# Side-chain changes in an antibody Fv against a DUF1858 protein

The target was a DUF1858 domain-containing protein from Chloroflexota.

Target sequence: MKDEIVAHSLPTSDMTVAEVLEYWPETVSVFQDFKTACVGCVMAPFDTMSDVARIYQLELSEIIEALHRAVKMADQDGGPATD

Starting Fv, numbered sequentially along each chain: VH: QVQLQESGPGLVAPSQSLSITCTVSGFSGEKDVDNWVRQPPGKGLEWLGMILSNGRTYYNSALKSRLSISKDNSKSQVFLKMNSLHTDDTARYYCARLYKGGIVYWGQGTTVTVSS VL: DIVLTQSPASLSASVGETVTITCRASGNVLFLLAWYQQKQGKSPQLLVYYISNLADGVPSRFSGSGSGTQYSLKINSLQPDDFGSYYCQHVAPRSTFGGGTKLEIK

Predicted starting complex, target first:
């Protein structure tokens, strides 16, 4: 059985705003961009990415892709240069 | 408005377990995120843990092995259990509900004294 | 876990003065920082969330600011009702409070 044993290497839709920020601080700009585009949004810290998409009528796939891009960009820029 | 009220044992012997019930009334307009916070006499606030609306829990790392938070949605109750008490666990225990970006709704707290 | 160090631990000030309480974090708390007031014998009350947003009903003489690891709560024109203890909080899956600042009014 191979179900859902994969370690958390990227943000997932069932993670909360606060968890994503704790594990990947580089994602802060993604949340700020969505907050800017959404007038009156507080974006509660313990709503999941799925909750955020539903509540604020955002496309979940777009949120997840933006988070993944931010994480991948940080990985390329972080740490000692390897080559 | 949301109102929370703690009900606890008052006095508990060392090495025993503490159980506190938080009864909640009202609706904030957001999913429930309920916290437990304690305050020893004359000291600061210490976050113990929280439970989300779907039952997921998070705990203070230093106390995690002794804590259990649960809830019963049908009774609008949240429960705190702490095992292996010692006198340093004497404090006022609060349940409190997060709203927007902070903890807005607080119970009045219940004092628990751990003494032989 | 993020450690929050508040300073000063206590201070005295006169009615009408402006005071600033600081909260230094051991790591970047991003925008997940809140401030609470606790009057003697009472439950805490939220003052500020997300660094600088005033909670409902909080007078505009309170203000929060900061970024990175340095945060401040400023109270302009102190009133007698402002005495008590103040706490910062990192609102996180493993949340933490600062050690508190006791404000005494002369």

All structures and binding effects described here came from computation, not measurement.

## The light-chain CDR-L1 patch and heavy-chain CDR-H3

The first variant combined heavy-chain Gly101Lys with light-chain Leu30Ile. The glycine had grazed target Val42 and Pro45, while the leucine lay against target Leu21, Pro25 and Val28. With both changes, the binder was expected to bind far less tightly than the starting design. No reliable complex emerged, and neither change could be blamed alone.

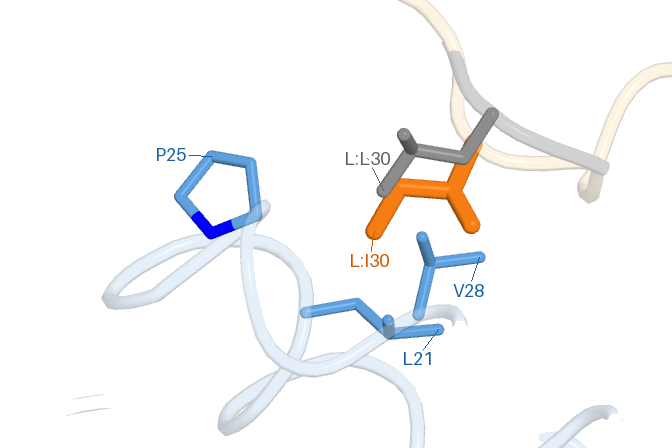
Light-chain Leu30Ile overlaid on the earlier pose near target Leu21, Pro25 and Val28, with the old side chain gray, the new one orange and target residues blue. Only one of the repeated predictions is pictured each time, with dashes for its possible hydrogen bonds; the description keeps to bonds found in a majority of the models.

Light-chain Leu32Val shortened a side chain that touched target Ala18 and Leu21. Relative to the running best, it was predicted to be highly detrimental to binding. The variant could not be placed with confidence; valine may have been too short to reach this nonpolar patch.

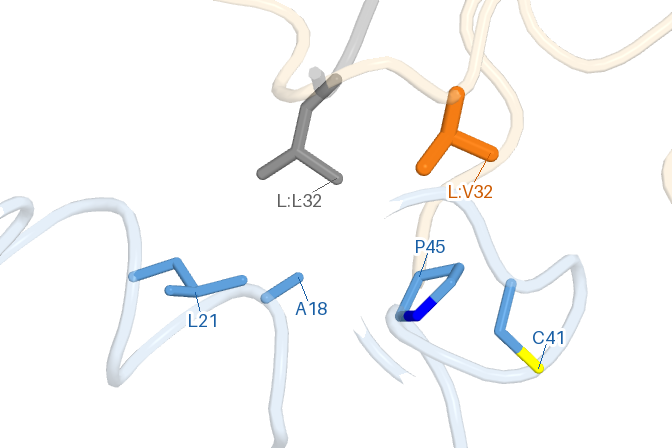
Light-chain Leu32Val with target Ala18, Leu21, Cys41 and Pro45.

Light-chain Phe31Gln replaced a ring nestled against target Leu21, Val28 and Phe31. The computed outcome was strongly negative for binding. No dependable pose was found, plausibly because a polar amide substituted poorly for an aromatic ring among hydrophobic side chains.

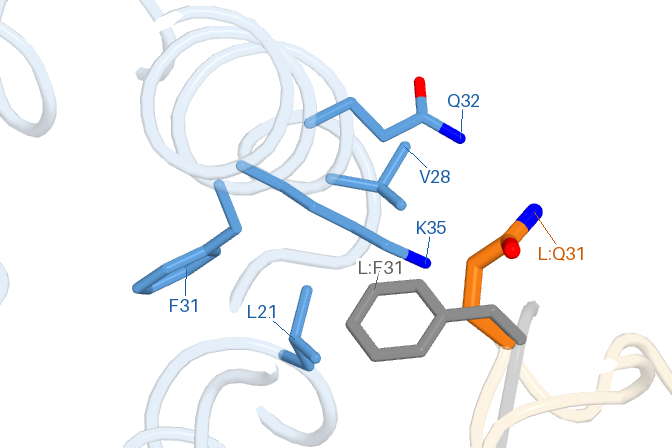
Light-chain Phe31Gln with target Leu21, Val28, Phe31, Gln32 and Lys35.

## Around target Glu19, Glu22 and Pro45

Heavy-chain Tyr58Arg exchanged a residue that hydrogen-bonded to target Glu19. Predicted affinity was severely compromised, and the binding geometry became uncertain. Although arginine could in principle pair with glutamate, a long, flexible cation apparently suited this site less well than the ring.

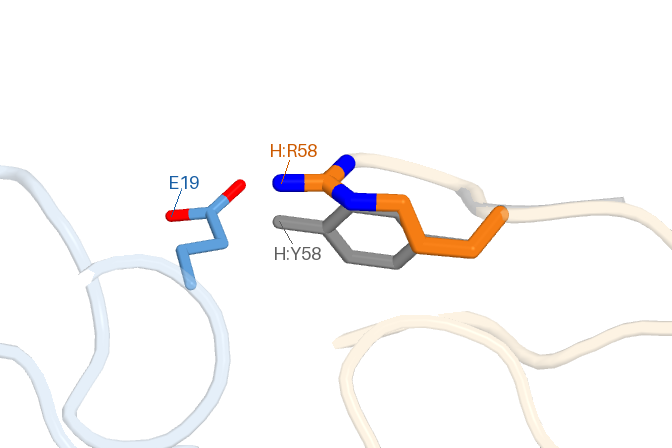
Heavy-chain Tyr58Arg overlaid on the earlier pose beside target Glu19.

Heavy-chain Gly101Ala added a methyl group where glycine had only brushed target Val42 and Pro45. Bearing this change, the binder was modelled to bind with about the same strength. Alanine rested against target Pro45, a contact perhaps too small to matter, and the change was not kept.

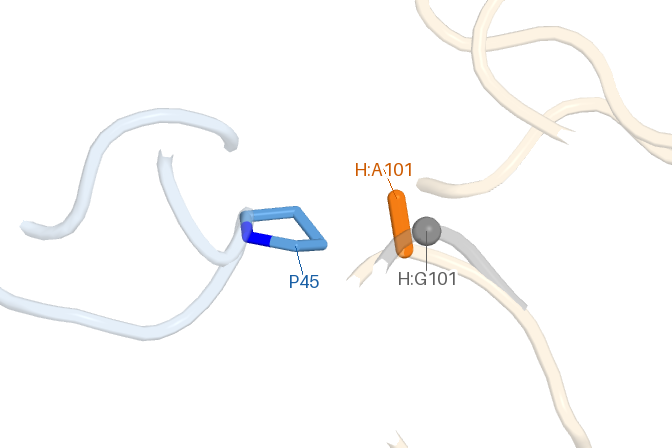
Heavy-chain Gly101Ala beside target Pro45.

Light-chain Arg94Leu replaced the salt-bridge partner of target Glu22. With leucine in place, the binder roughly matched the running best, still the starting design, in predicted binding. Leucine touched target Met1, light-chain Tyr50 reached target Pro45, and heavy-chain Lys31 no longer lay near the like-charged target Arg54. The salt bridge was either dispensable or offset by these shifts. Arginine was retained.

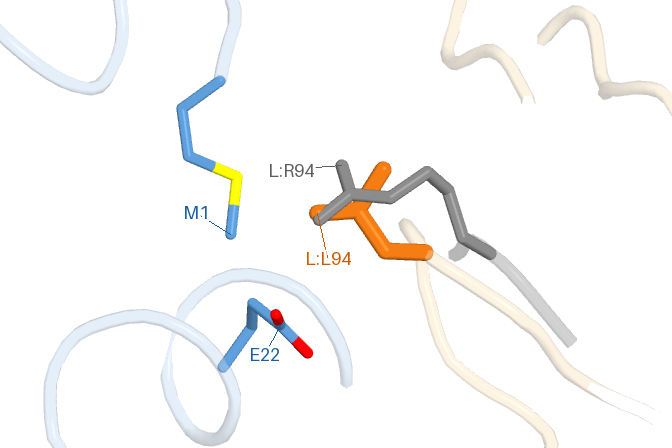
Light-chain Arg94Leu with target Met1 and Glu22.

Heavy-chain Tyr58Phe removed the hydroxyl from the tyrosine that hydrogen-bonded to target Glu19. This variant was expected to bind more tightly and became the running best. Phenylalanine made only marginal contact with Glu19, so the contacts did not explain the gain. Possibly the hydrogen bond had not repaid the cost of stripping water from its partners.

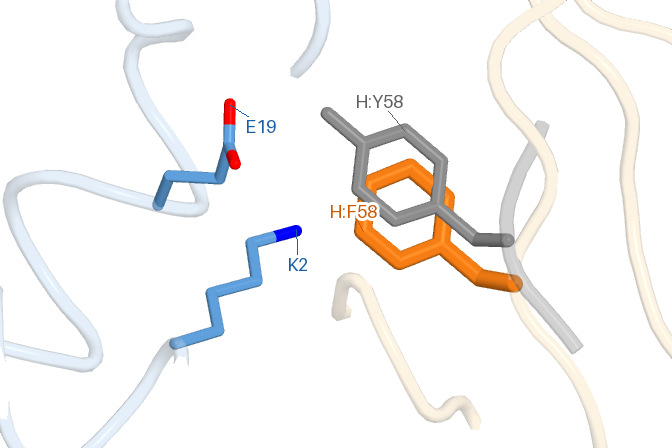
Heavy-chain Tyr58Phe with target Lys2 and Glu19.

## Heavy-chain CDR-H1 and the target aspartates

Heavy-chain Lys31Asn altered a residue that lay against target Asp51 and formed a salt bridge with it. The change was predicted to benefit binding and was carried forward. Asparagine hydrogen-bonded to both target Asp47 and Asp51, and heavy-chain Glu30 gained a salt bridge with target Arg54. Light-chain Tyr50 gained packing and a backbone hydrogen bond at target Val42, while light-chain Tyr49 lost its contact there. A short, neutral amide probably fitted this surface of mixed charges better than lysine.

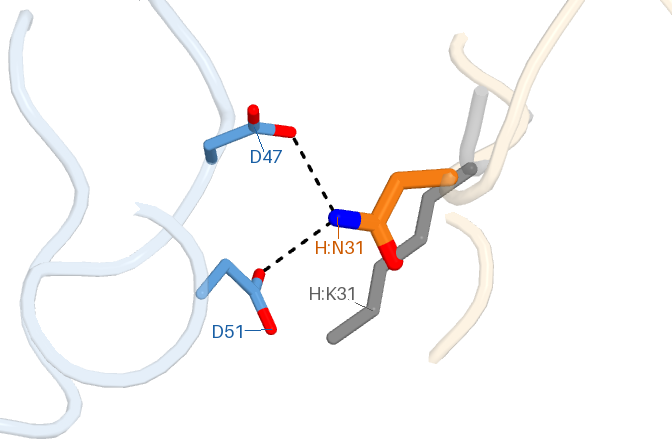
Heavy-chain Lys31Asn with target Asp47 and Asp51.

## The target Val42–Phe46 loop and the adjacent helix

Light-chain Leu32Pro/Tyr50His changed a leucine touching target Leu21 and a tyrosine that leaned on target Val42 and hydrogen-bonded to the backbone of Val42 and Met43. With the pair in place, predicted binding fell far below that of the running best. No trustworthy pose was obtained. Proline may have distorted CDR-L1, or histidine may have fallen short of the target backbone.

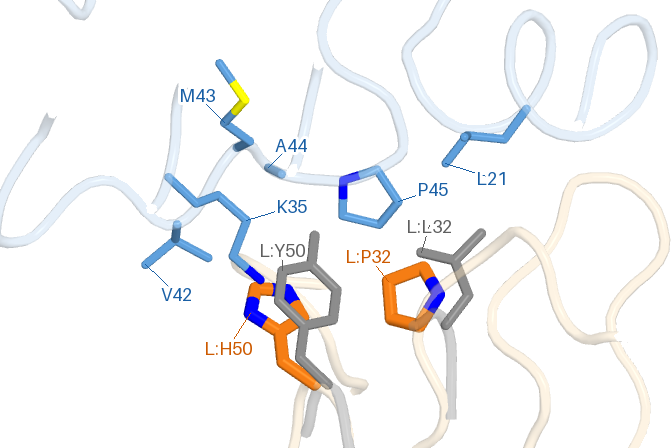
Light-chain Leu32Pro/Tyr50His overlaid on the earlier pose near target Leu21, Lys35, Val42, Met43 and Pro45.

Heavy-chain Leu52Asp/Phe58Trp replaced residues that, in the running best, contacted target Phe46 and Glu19, respectively. The binder was expected to bind much less tightly, and its placement was unresolved. A carboxylate against the target's aromatic ring could have been costly, as could the bulk of tryptophan, but the two effects were not separated.

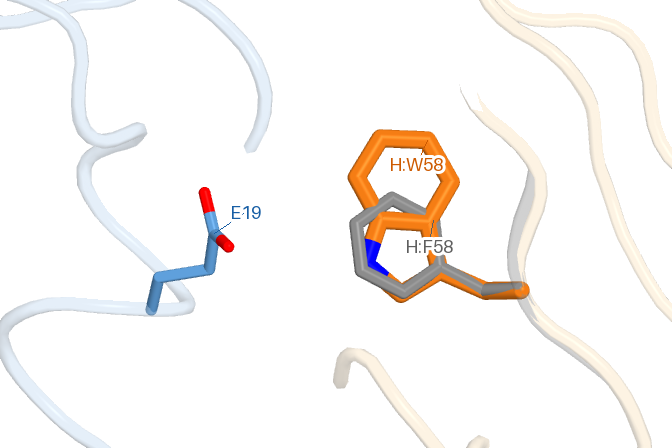
Heavy-chain Phe58Trp overlaid on the earlier pose beside target Glu19.

Light-chain Ser52Asn/Pro93Leu changed a serine with no persistent target contact and a proline touching target Ala18, Glu19, Glu22 and Phe46. The pair was predicted to be beneficial for binding, and this variant became the running best. Asn52 also lacked a stable partner, while Leu93 kept only the Glu19 and Phe46 contacts. Heavy-chain Phe58 lost its packing against target Glu19, and light-chain Tyr50 its hydrogen bond to target Val42. These losses did not explain the gain; leucine may have let CDR-L3 settle more favorably, but neither change was tested alone.

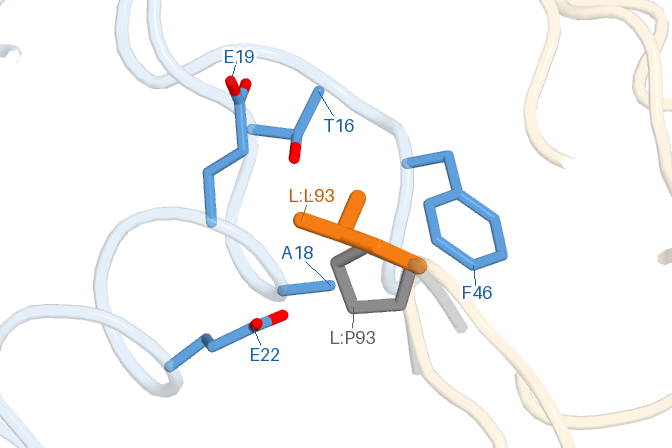
Light-chain Pro93Leu with target Thr16, Ala18, Glu19, Glu22 and Phe46.

Heavy-chain Phe58Tyr returned the hydroxyl to a ring that by then had no consistent target contact. Against the running best, the computed outcome was negative for binding. The hydrogen bond to target Glu19 reappeared, again suggesting that this polar contact cost more than it contributed.

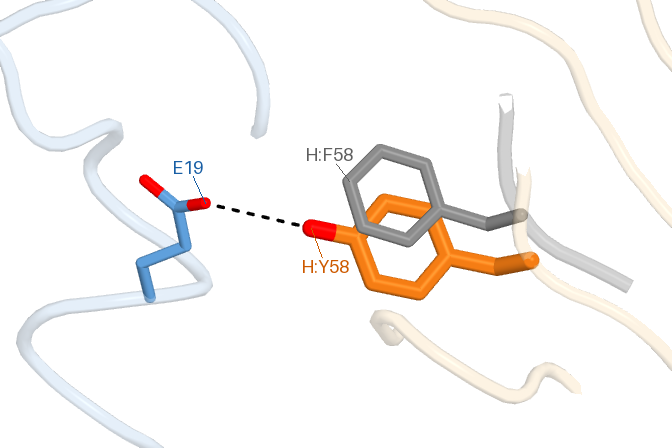
Heavy-chain Phe58Tyr beside target Glu19.

Light-chain Tyr50Arg replaced the residue that hydrogen-bonded to the backbone of target Met43. Modelled affinity dropped sharply. Arginine bonded to the backbone of target Val42 instead and touched Val42 and Met43, but sat close to target Lys35. Heavy-chain Leu98 lost contact with target Pro45, light-chain Leu32 lost target Leu21, and light-chain Leu93 traded target Phe46 for Glu22. Repulsion between positive charges and loosened hydrophobic packing probably outweighed the new contacts.

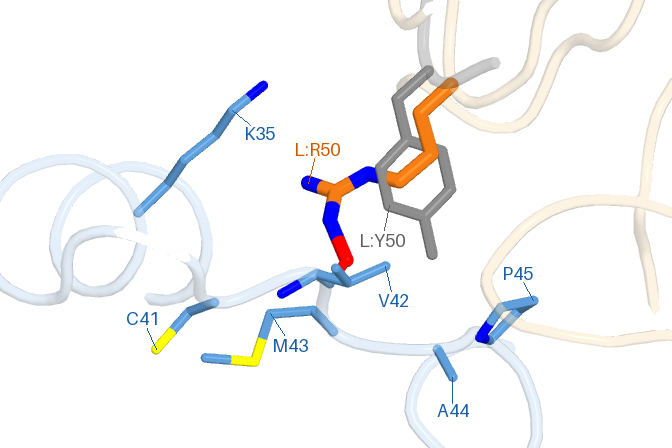
Light-chain Tyr50Arg with target Lys35 and the stretch from Cys41 to Pro45.

## Heavy-chain CDR-H2 and the light-chain contacts with the helix

Heavy-chain Thr57Leu altered a residue with no lasting target contact. The variant was predicted to bind with essentially unchanged strength and was not adopted. Leucine did not engage the target either, which likely explained the lack of effect.

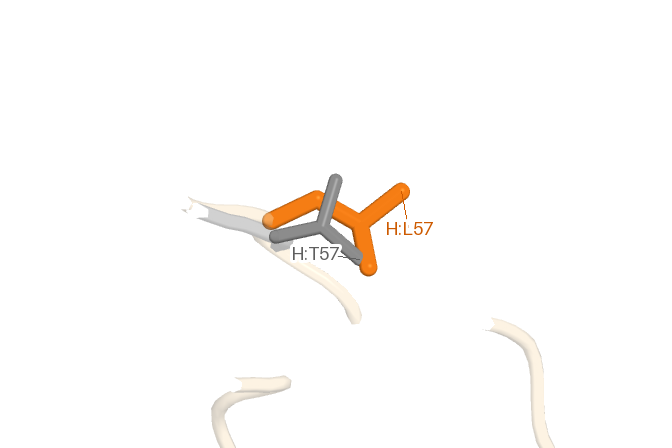
Heavy-chain Thr57Leu, with no target residue near enough to be drawn.

Light-chain Leu32Asp/Arg94Tyr changed the leucine resting on target Leu21 and an arginine that now only skimmed target Glu22. With both in place, the binder was predicted to underperform the running best by a wide margin, and no credible pose was found. Placing a charge against target Leu21 seemed the likelier cause, given the earlier single changes at these positions, although a contribution from tyrosine could not be excluded.

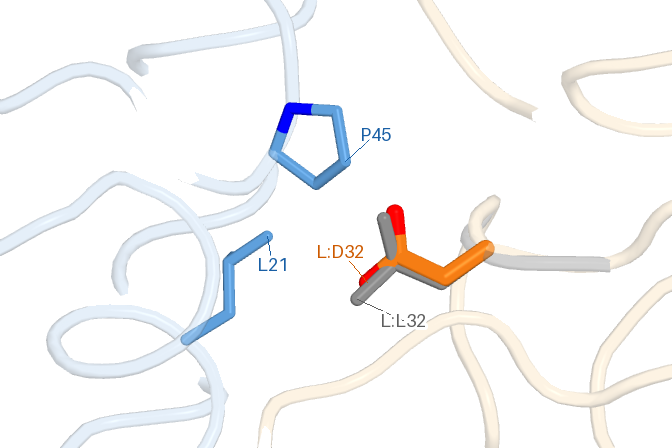
Light-chain Leu32Asp overlaid on the earlier pose near target Leu21 and Pro45.

## The interface as a whole

The best design overall carried heavy-chain Lys31Asn/Tyr58Phe and light-chain Ser52Asn/Pro93Leu. Its predicted binding was far better than that of the starting design, and its interface was modelled with moderate confidence.

Final Fv: VH: QVQLQESGPGLVAPSQSLSITCTVSGFSGENDVDNWVRQPPGKGLEWLGMILSNGRTFYNSALKSRLSISKDNSKSQVFLKMNSLHTDDTARYYCARLYKGGIVYWGQGTTVTVSS VL: DIVLTQSPASLSASVGETVTITCRASGNVLFLLAWYQQKQGKSPQLLVYYINNLADGVPSRFSGSGSGTQYSLKINSLQPDDFGSYYCQHVALRSTFGGGTKLEIK

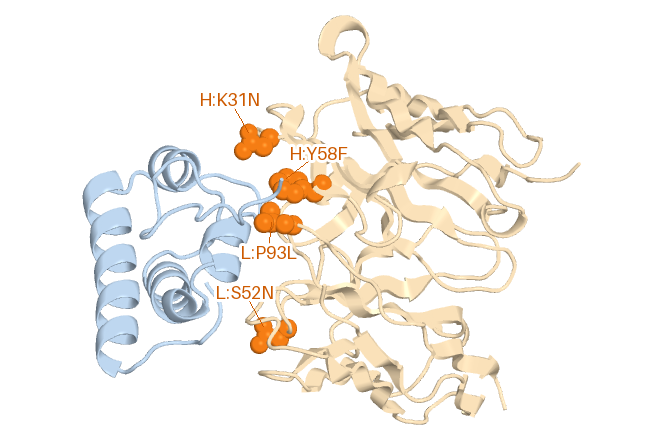
The final complex, with the target pale blue, the binder pale orange and side chains differing from the start as orange spheres.

The predictions favored hydrophobic coverage of two target patches. Light-chain Leu30, Phe31 and Leu32 covered the surface around target Leu21, where an aromatic ring at binder position 31 and a full-length leucine at 32 were preferred. Heavy-chain Val33, Met50, Leu52 and Leu98, with light-chain Val91 and Leu93, surrounded target Pro45 and Phe46, although none was varied alone.

Among polar contacts, the predictions favored a neutral amide at heavy-chain 31 facing target Asp47 and Asp51, and tyrosine at light-chain 50 reaching the target Met43 backbone. Near target Glu19, which kept its salt bridge with heavy-chain Arg56, they preferred phenylalanine to tyrosine or arginine at heavy-chain 58. They argued against shortened or polar side chains on the Leu21 patch, positive charge beside target Lys35, and assuming that an added hydrogen bond must help.